Mutating a minibinder against a pyridoxamine 5'-phosphate oxidase domain protein

The target is a pyridoxamine 5'-phosphate oxidase N-terminal domain-containing protein from Ktedonobacteraceae. Its binding site combines a helical region rich in aromatic and charged side chains with neighbouring strands and loops.

Target sequence, possibly one domain of the protein: MADQHLASEKPEFEKAIRHREVPFALPDATTPDGQRILKRLRDEQTIWFTTVDEEGSPHALPVAFVWDEARGTLLTYSAPQGERDRLEHIARNPHVGLHFEMGHDADLLVMTGEASVSRDDPPSNECPAWVEKYRDYFARLGMSLARAAEAAPVSLRIRPQTLRYMRSPF

Starting binder, 63 residues: MTKEELRNLIVKEVLGDDAKNMGKKTLKIFLEFADSMLDVFKGTDVTVEEILEEAHLPKTFFV

Folding the sequences together gives this model.
Amino acid sequence: MADQHLASEKPEFEKAIRHREVPFALPDATTPDGQRILKRLRDEQTIWFTTVDEEGSPHALPVAFVWDEARGTLLTYSAPQGERDRLEHIARNPHVGLHFEMGHDADLLVMTGEASVSRDDPPSNECPAWVEKYRDYFARLGMSLARAAEAAPVSLRIRPQTLRYMRSPF
Amino acid sequence: MTKEELRNLIVKEVLGDDAKNMGKKTLKIFLEFADSMLDVFKGTDVTVEEILEEAHLPKTFFV
């Protein structure tokens, strides 16, 4: 007969919650942590996207993205199947990782999610949220949003499933 | 530095093995962005190393 651990000590349980992977919920903008998470989702230029190959090995690369709060998903664009292994990885195993680089505040934000090719999204240069986020950056470097959309035409949506947020003590 | 020289450095230093795995159209478009970066930074104090470091960020739109 296996003993169950009782959550009888409130401080220990609260510590575990801060470091635990929890089910994803839309961040609560009325709390400081929710505000920090939402700011990163809105403002970060890139996110690390981890897919798993047929042998179970993780492959991570930074990708451009937008957060779609209305749908509760992250949108990114990829090169066509055959040019980018991640599409084959996702087709076989849609479970993925997402994490940000440690920010200026040294906060860590790590998520798991489920990725799929989207059929309902326009090319990136016709996605208002994408254009709003990246237009000024592209203009500064003389780069064309339309040309980038031609290079990466496949819309991917990742629905977060779990989240771990670890605040910096500084 | 010429555009051809920057393109060669981008393939070698920024893309590495990714260049081998990229489709021809995707690689062409990324190298067009390398040309644009050179045009933007021409006549500034920006070094080749700084251009190469900057190129890793545009890469995130193609990986």

All structures and binding outcomes here are computed predictions, not measurements. Each trial mutates the incumbent, meaning the best binder so far.

1. How do Glu32 to Asp and Phe61 to Val affect this binder? The variant probably underperforms the incumbent by far and is dropped. In the incumbent, Glu32 forms a salt bridge with target Arg147, while Phe61 nestles among target Ala64, Trp130, Tyr134, Tyr137 and Phe138. Both side chains become shorter, but the variant cannot be placed reliably, and neither mutation can be blamed alone.

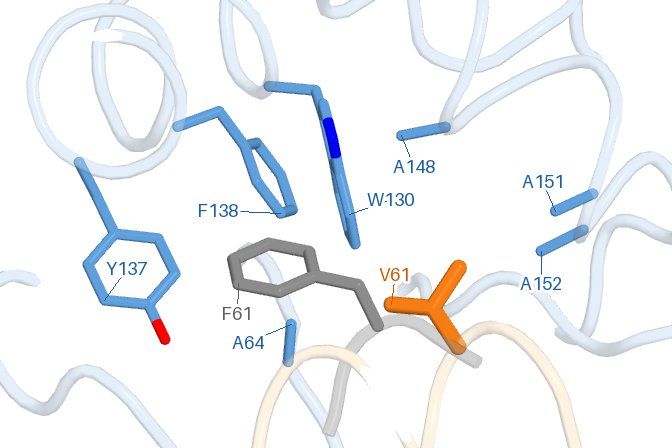
Phe61 to Val, with the old side chain gray, the new one orange, and target residues including Trp130, Tyr137 and Phe138 blue. Here and below, any dashes link polar atoms that lie close in one sampled model; the text goes by what most predictions agree on, which may be fewer bonds.

2. Is Ile29 to Thr enhancing, neutral or detrimental for affinity? Detrimental, by prediction, so Ile29 stays. From binder helix 3, isoleucine lies against target Arg147, Glu150 and Ala151. Threonine loses Glu150, and binder Lys25 loses its salt bridge to the same residue. A smaller, more polar side chain presumably covers this patch less well.

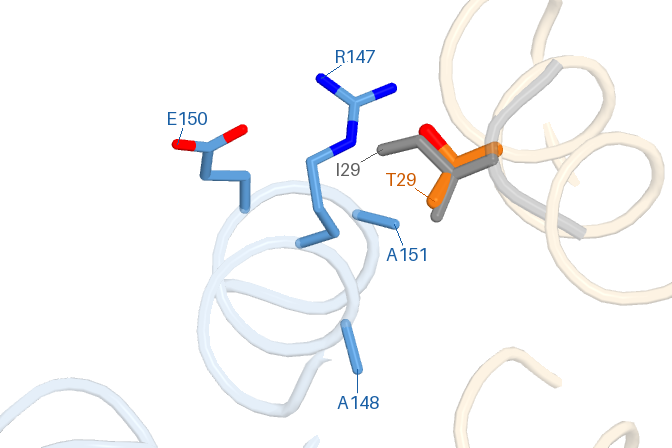
Ile29 to Thr beside target Arg147, Ala148, Glu150 and Ala151.

3. Would you expect Lys28 to Glu and Ser36 to Asn to destabilise the complex? No, it is likely stabilised, and both mutations carry forward. Position 28 has no steady target contact either way, and Asn36 repeats serine's hydrogen bond to the backbone of target Gly142. The gain may be indirect: although some contacts lapse, binder Asp18 now pairs with target Arg84, and binder Asn21 hydrogen-bonds to target Gly82.

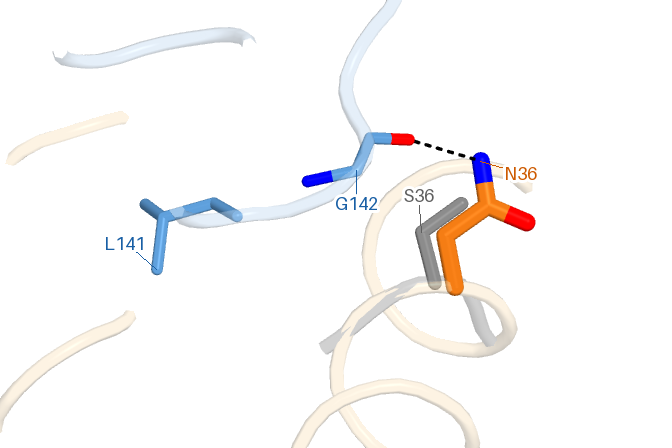
Ser36 to Asn beside target Leu141 and Gly142.

4. Would a variant with Phe33 to Ala and Val63 to Asn outcompete the incumbent? No, it is predicted to lose and is set aside. Phe33 touches target Met143, Ser144, Arg147 and Ala148, whereas alanine reaches only Met143. At the binder's tip, Asn63 stays against target Leu61 but lacks valine's backbone hydrogen bond to target Arg86. Either loss could matter here.

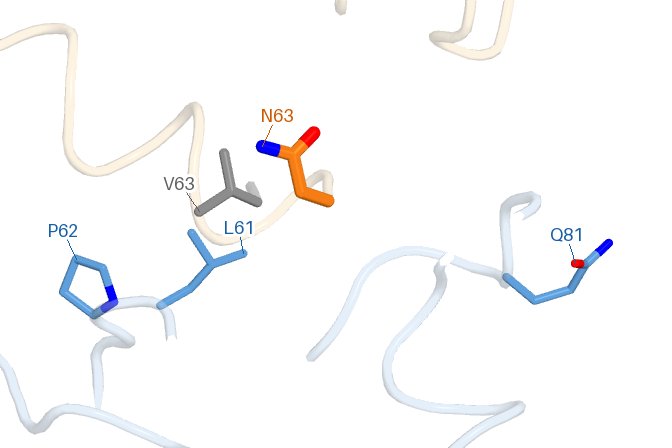
Val63 to Asn near target Leu61, Pro62 and Gln81.

5. How would you describe the impact of Thr26 to Leu, Glu32 to Asp and Asn36 to Val on binding? Strongly negative, most likely, so the incumbent stands. Thr26 and Asn36 hydrogen-bond to the target backbone at Ala151 and Gly142, respectively, and Glu32 pairs with target Arg147. Leucine and valine side chains cannot form hydrogen bonds, but without a dependable model of the complex the cause remains uncertain.

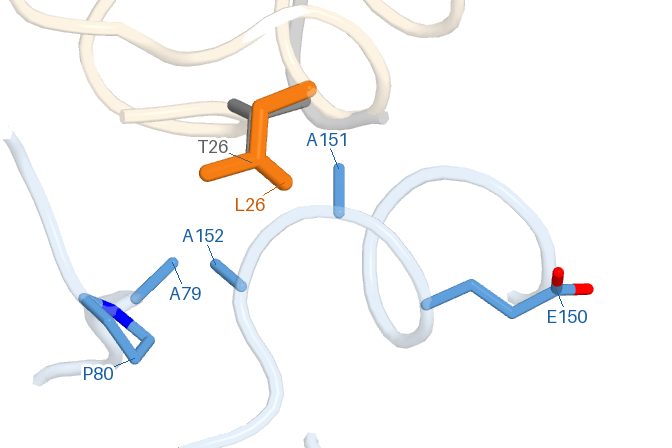
Thr26 to Leu, laid onto the earlier design's pose, near target Pro80, Glu150 and Ala151.

6. How does Glu32 to Asp alone compare with the incumbent? It probably underperforms by a wide margin and is discarded. Aspartate keeps the salt bridge to target Arg147, while binder Lys25 loses its own to target Glu150. The shorter acid may pull helix 3 out of position, though the contacts hardly explain so large a drop.

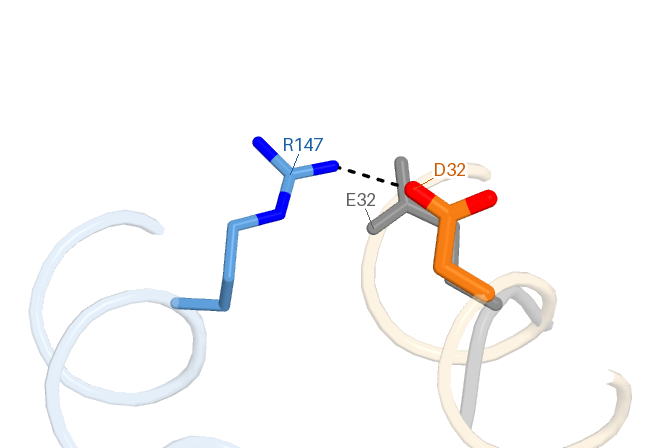
Glu32 to Asp beside target Arg147.

7. Are Glu54 to Val, Phe61 to Met and Phe62 to Gln together enhancing, neutral or detrimental? They are predicted to be severely detrimental, and none is kept. In the incumbent's helix 4, Glu54 touches target Leu141, Phe61 occupies the aromatic pocket, and Phe62 covers target Ala148 and Ala151. No trustworthy arrangement emerges for the variant. Removing both rings plausibly sacrifices much buried nonpolar surface.

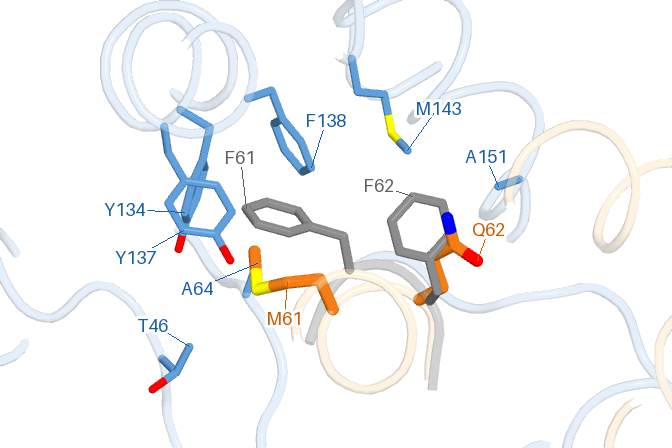
Phe61 to Met and Phe62 to Gln near target Tyr134, Tyr137, Phe138 and Ala151.

8. Would you expect Phe33 to Ala, Phe41 to Leu and Pro58 to Leu to destabilise the complex? No, it is likely stabilised greatly, and this variant becomes the incumbent. Ala33 retains only target Met143, and position 41 lets go of target Leu141. Where Pro58 rested on target Tyr137 and Met143, Leu58 meets target Phe138 and hydrogen-bonds through its backbone to Tyr137. Binder Glu28 also gains a salt bridge to target Arg147. Replacing proline may let helix 4 settle better, but that mutation is not tested alone.

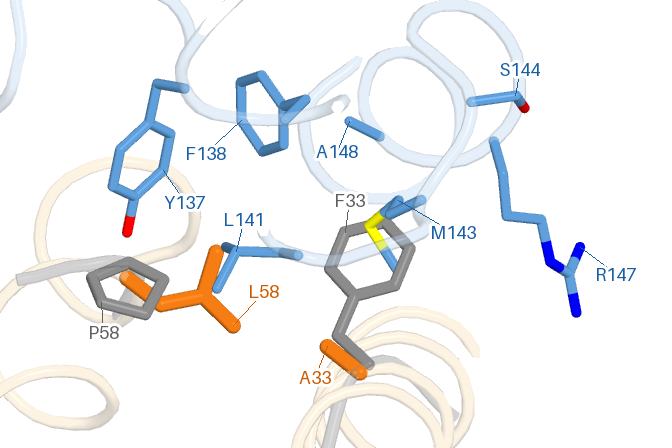
Phe33 to Ala and Pro58 to Leu near target Tyr137, Phe138, Met143 and Arg147.

9. Would a variant with Asn21 to Phe, Ile29 to Tyr and Phe61 to Arg outcompete the incumbent? No, it is expected to lose heavily and goes no further. Asn21 had hydrogen-bonded along target Gln81 to Glu83, and Ile29 had fitted against target Met143, Arg147, Glu150 and Ala151. The variant's placement is too uncertain to interpret. Bulky rings may crowd those sites, and a charge in Phe61's aromatic pocket could be costly.

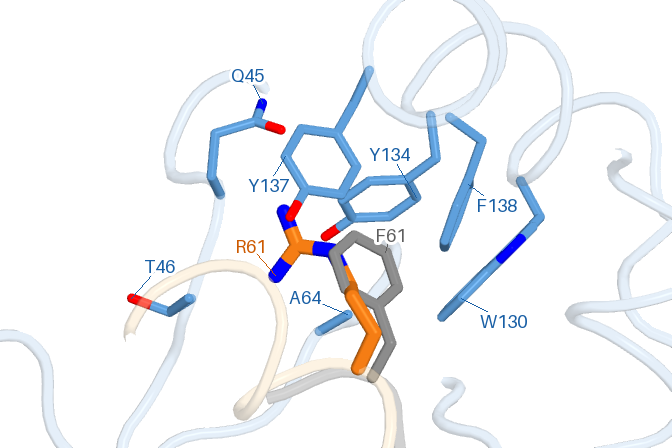
Phe61 to Arg among target Trp130, Tyr134, Tyr137 and Phe138.

10. What impact do Asn21 to Val, Lys25 to Tyr and Val63 to Ile have on binding? Negative, most likely, so the incumbent remains. Val21 keeps the backbone-to-backbone bond with target Gly82 but loses asparagine's other hydrogen bonds to that loop. Tyr25 trades a salt bridge with target Glu150 for hydrogen bonds to it and target Arg147. Ile63 adds contact with target Leu61, apparently too little to offset the polar losses.

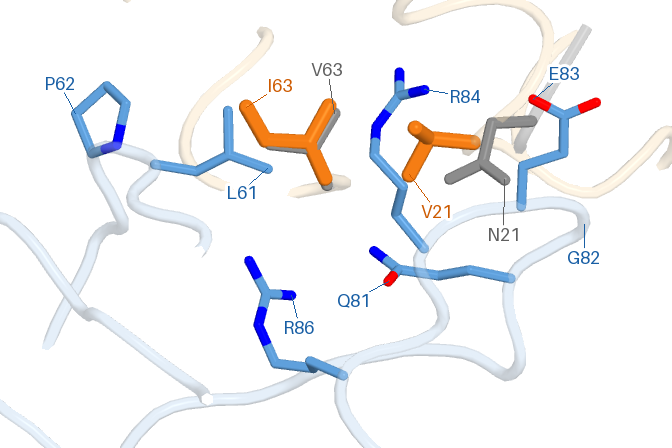
Asn21 to Val and Val63 to Ile near target Leu61, Gln81, Gly82 and Arg86.

11. How does Phe62 to Leu fare against the incumbent? It probably underperforms, so Phe62 stays. The ring spans target Ala148 and Ala151, while leucine reaches only Ala151. These small target side chains seem to leave room that a broad ring fills better.

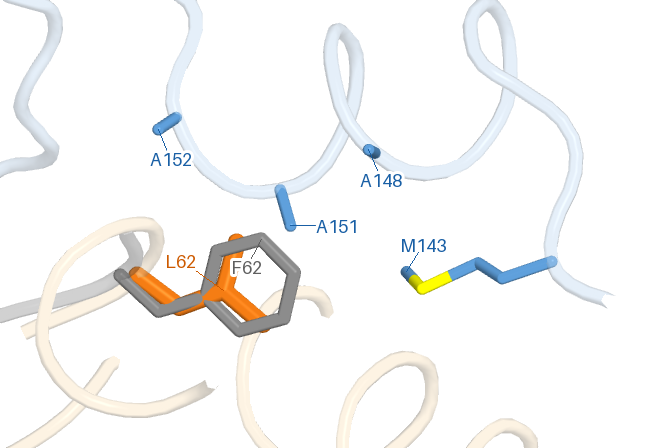
Phe62 to Leu beside target Met143, Ala148, Ala151 and Ala152.

12. Is Glu54 to Asp enhancing, neutral or detrimental for affinity? About neutral, as modelled, and it is not adopted. Both acids touch target Leu141 and hydrogen-bond to target Tyr137, aspartate through its backbone. Asp54 adds a salt bridge to target Arg140, but binder Glu28 loses its pairing with target Arg147, so gains and losses may cancel.

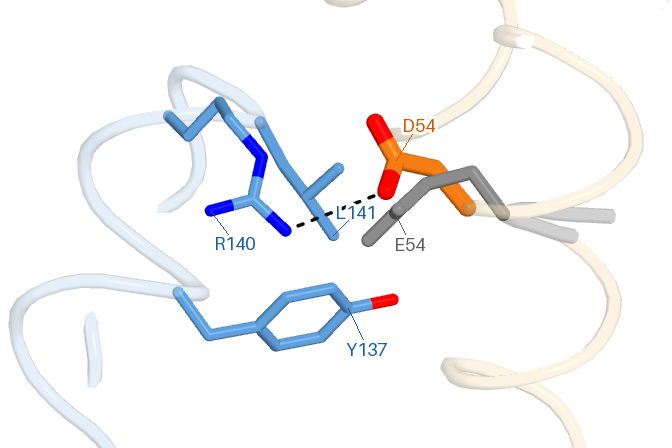
Glu54 to Asp beside target Tyr137, Arg140 and Leu141.

13. Would you expect Val63 to Asn alone to destabilise the complex? No, it is likely stabilised, and Asn63 joins the incumbent. This time asparagine preserves valine's backbone hydrogen bond to target Arg86, while also touching target Leu61 and hydrogen-bonding to the backbone of target Pro62. These additions plausibly secure the binder's tip. Neither hydrogen bond appears in the trial 4 variant, so the surrounding design seems to matter.

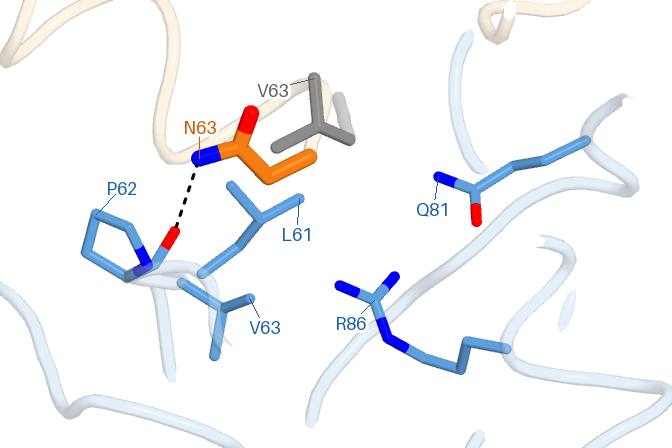
Val63 to Asn beside target Leu61, Pro62 and Arg86.

14. Would the Leu57 to Val variant outcompete the incumbent? Plausibly not; they are predicted to be evenly matched, and Leu57 stays. Leucine rests on target Gln45, whereas valine only grazes it and target Tyr137. Binder Phe61 picks up contact with Gln45, which may compensate.

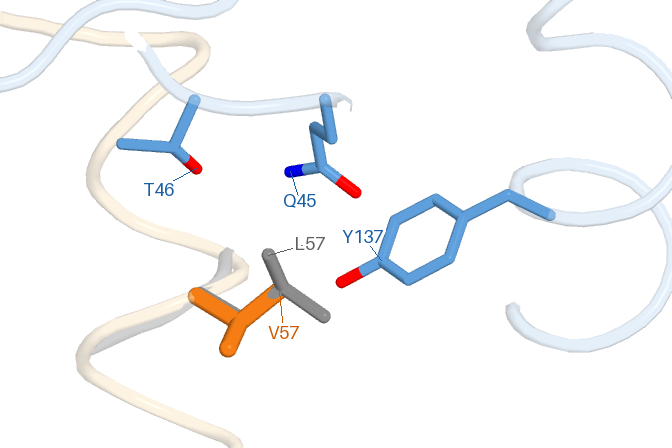
Leu57 to Val near target Gln45, Thr46 and Tyr137.

15. How would you describe the impact of Asp18 to Leu, Phe61 to Tyr and Asn63 to Met on binding? Very negative, most likely, so all are dropped. Leu18 forfeits the salt bridge to target Arg84, Tyr61 stays in the pocket but loses target Trp130, and Met63 lacks the hydrogen bond to target Pro62. Each loss could contribute, and their shares cannot be separated.

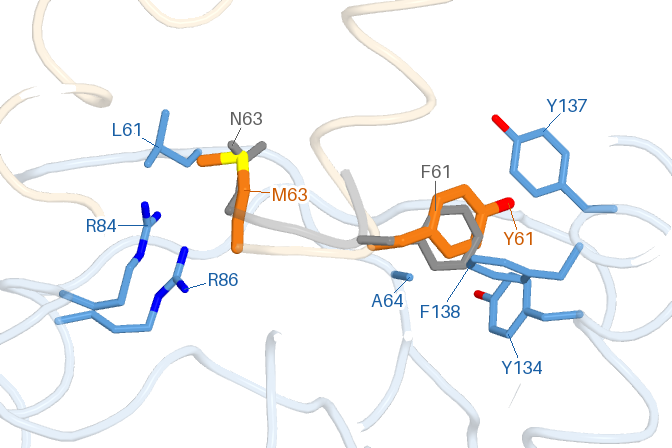
Phe61 to Tyr and Asn63 to Met near target Leu61, Arg86, Tyr134, Tyr137 and Phe138.

16. How do Lys25 to Asp, Phe61 to Leu and Asn63 to Thr affect this binder? The variant probably falls far below the incumbent and is not kept. Lys25 had paired with target Glu150, but Asp25 makes no lasting contact, perhaps because like charges repel. Binder Leu61 no longer reaches target Trp130, and Thr63 retains only its backbone bond to target Arg86.

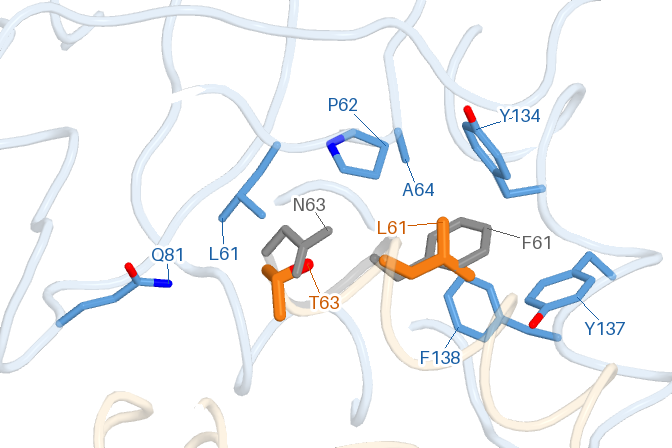
Phe61 to Leu and Asn63 to Thr near target Pro62, Ala64, Tyr134, Tyr137 and Phe138.

The best design comes from trial 13 and is predicted to be far better than the start, with a confidently modelled interface. It carries Lys28 to Glu, Phe33 to Ala, Ser36 to Asn, Phe41 to Leu, Pro58 to Leu and Val63 to Asn.

Final sequence: MTKEELRNLIVKEVLGDDAKNMGKKTLEIFLEAADNMLDVLKGTDVTVEEILEEAHLLKTFFN

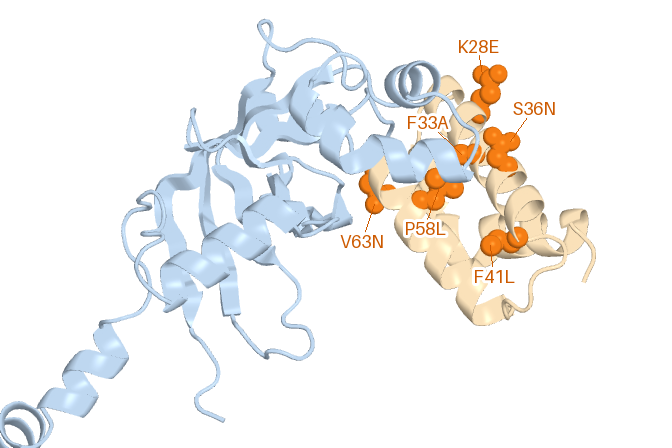
The whole final complex, with the target pale blue, the binder pale orange and side chains that differ from the start as orange spheres.

For this target, the predictions favor a nonpolar core: binder Phe61 in the aromatic pocket, Phe62 over target Ala151, and binder Ile29 against the helix carrying target Arg147 and Glu150. Every variant replacing Phe61 fares far worse, although each also carries other mutations. Binder Ala33, Leu41 and Leu58 are favored as a set, as are Glu28 and Asn36.

Around that core, the predictions favor complementary charges and hydrogen bonds to the target's backbone. Binder Glu32 pairs with target Arg147, binder Lys25 with target Glu150, and binder Asp17 and Asp18 with target Arg84. Asparagine suits binder position 63, beside target Pro62, and probably position 21, beside target Gly82. Binder positions 54 and 57 tolerate the conservative changes tried. The predictions argue against shortening Glu32 to aspartate, putting threonine at position 29, or giving up either phenylalanine at 61 and 62.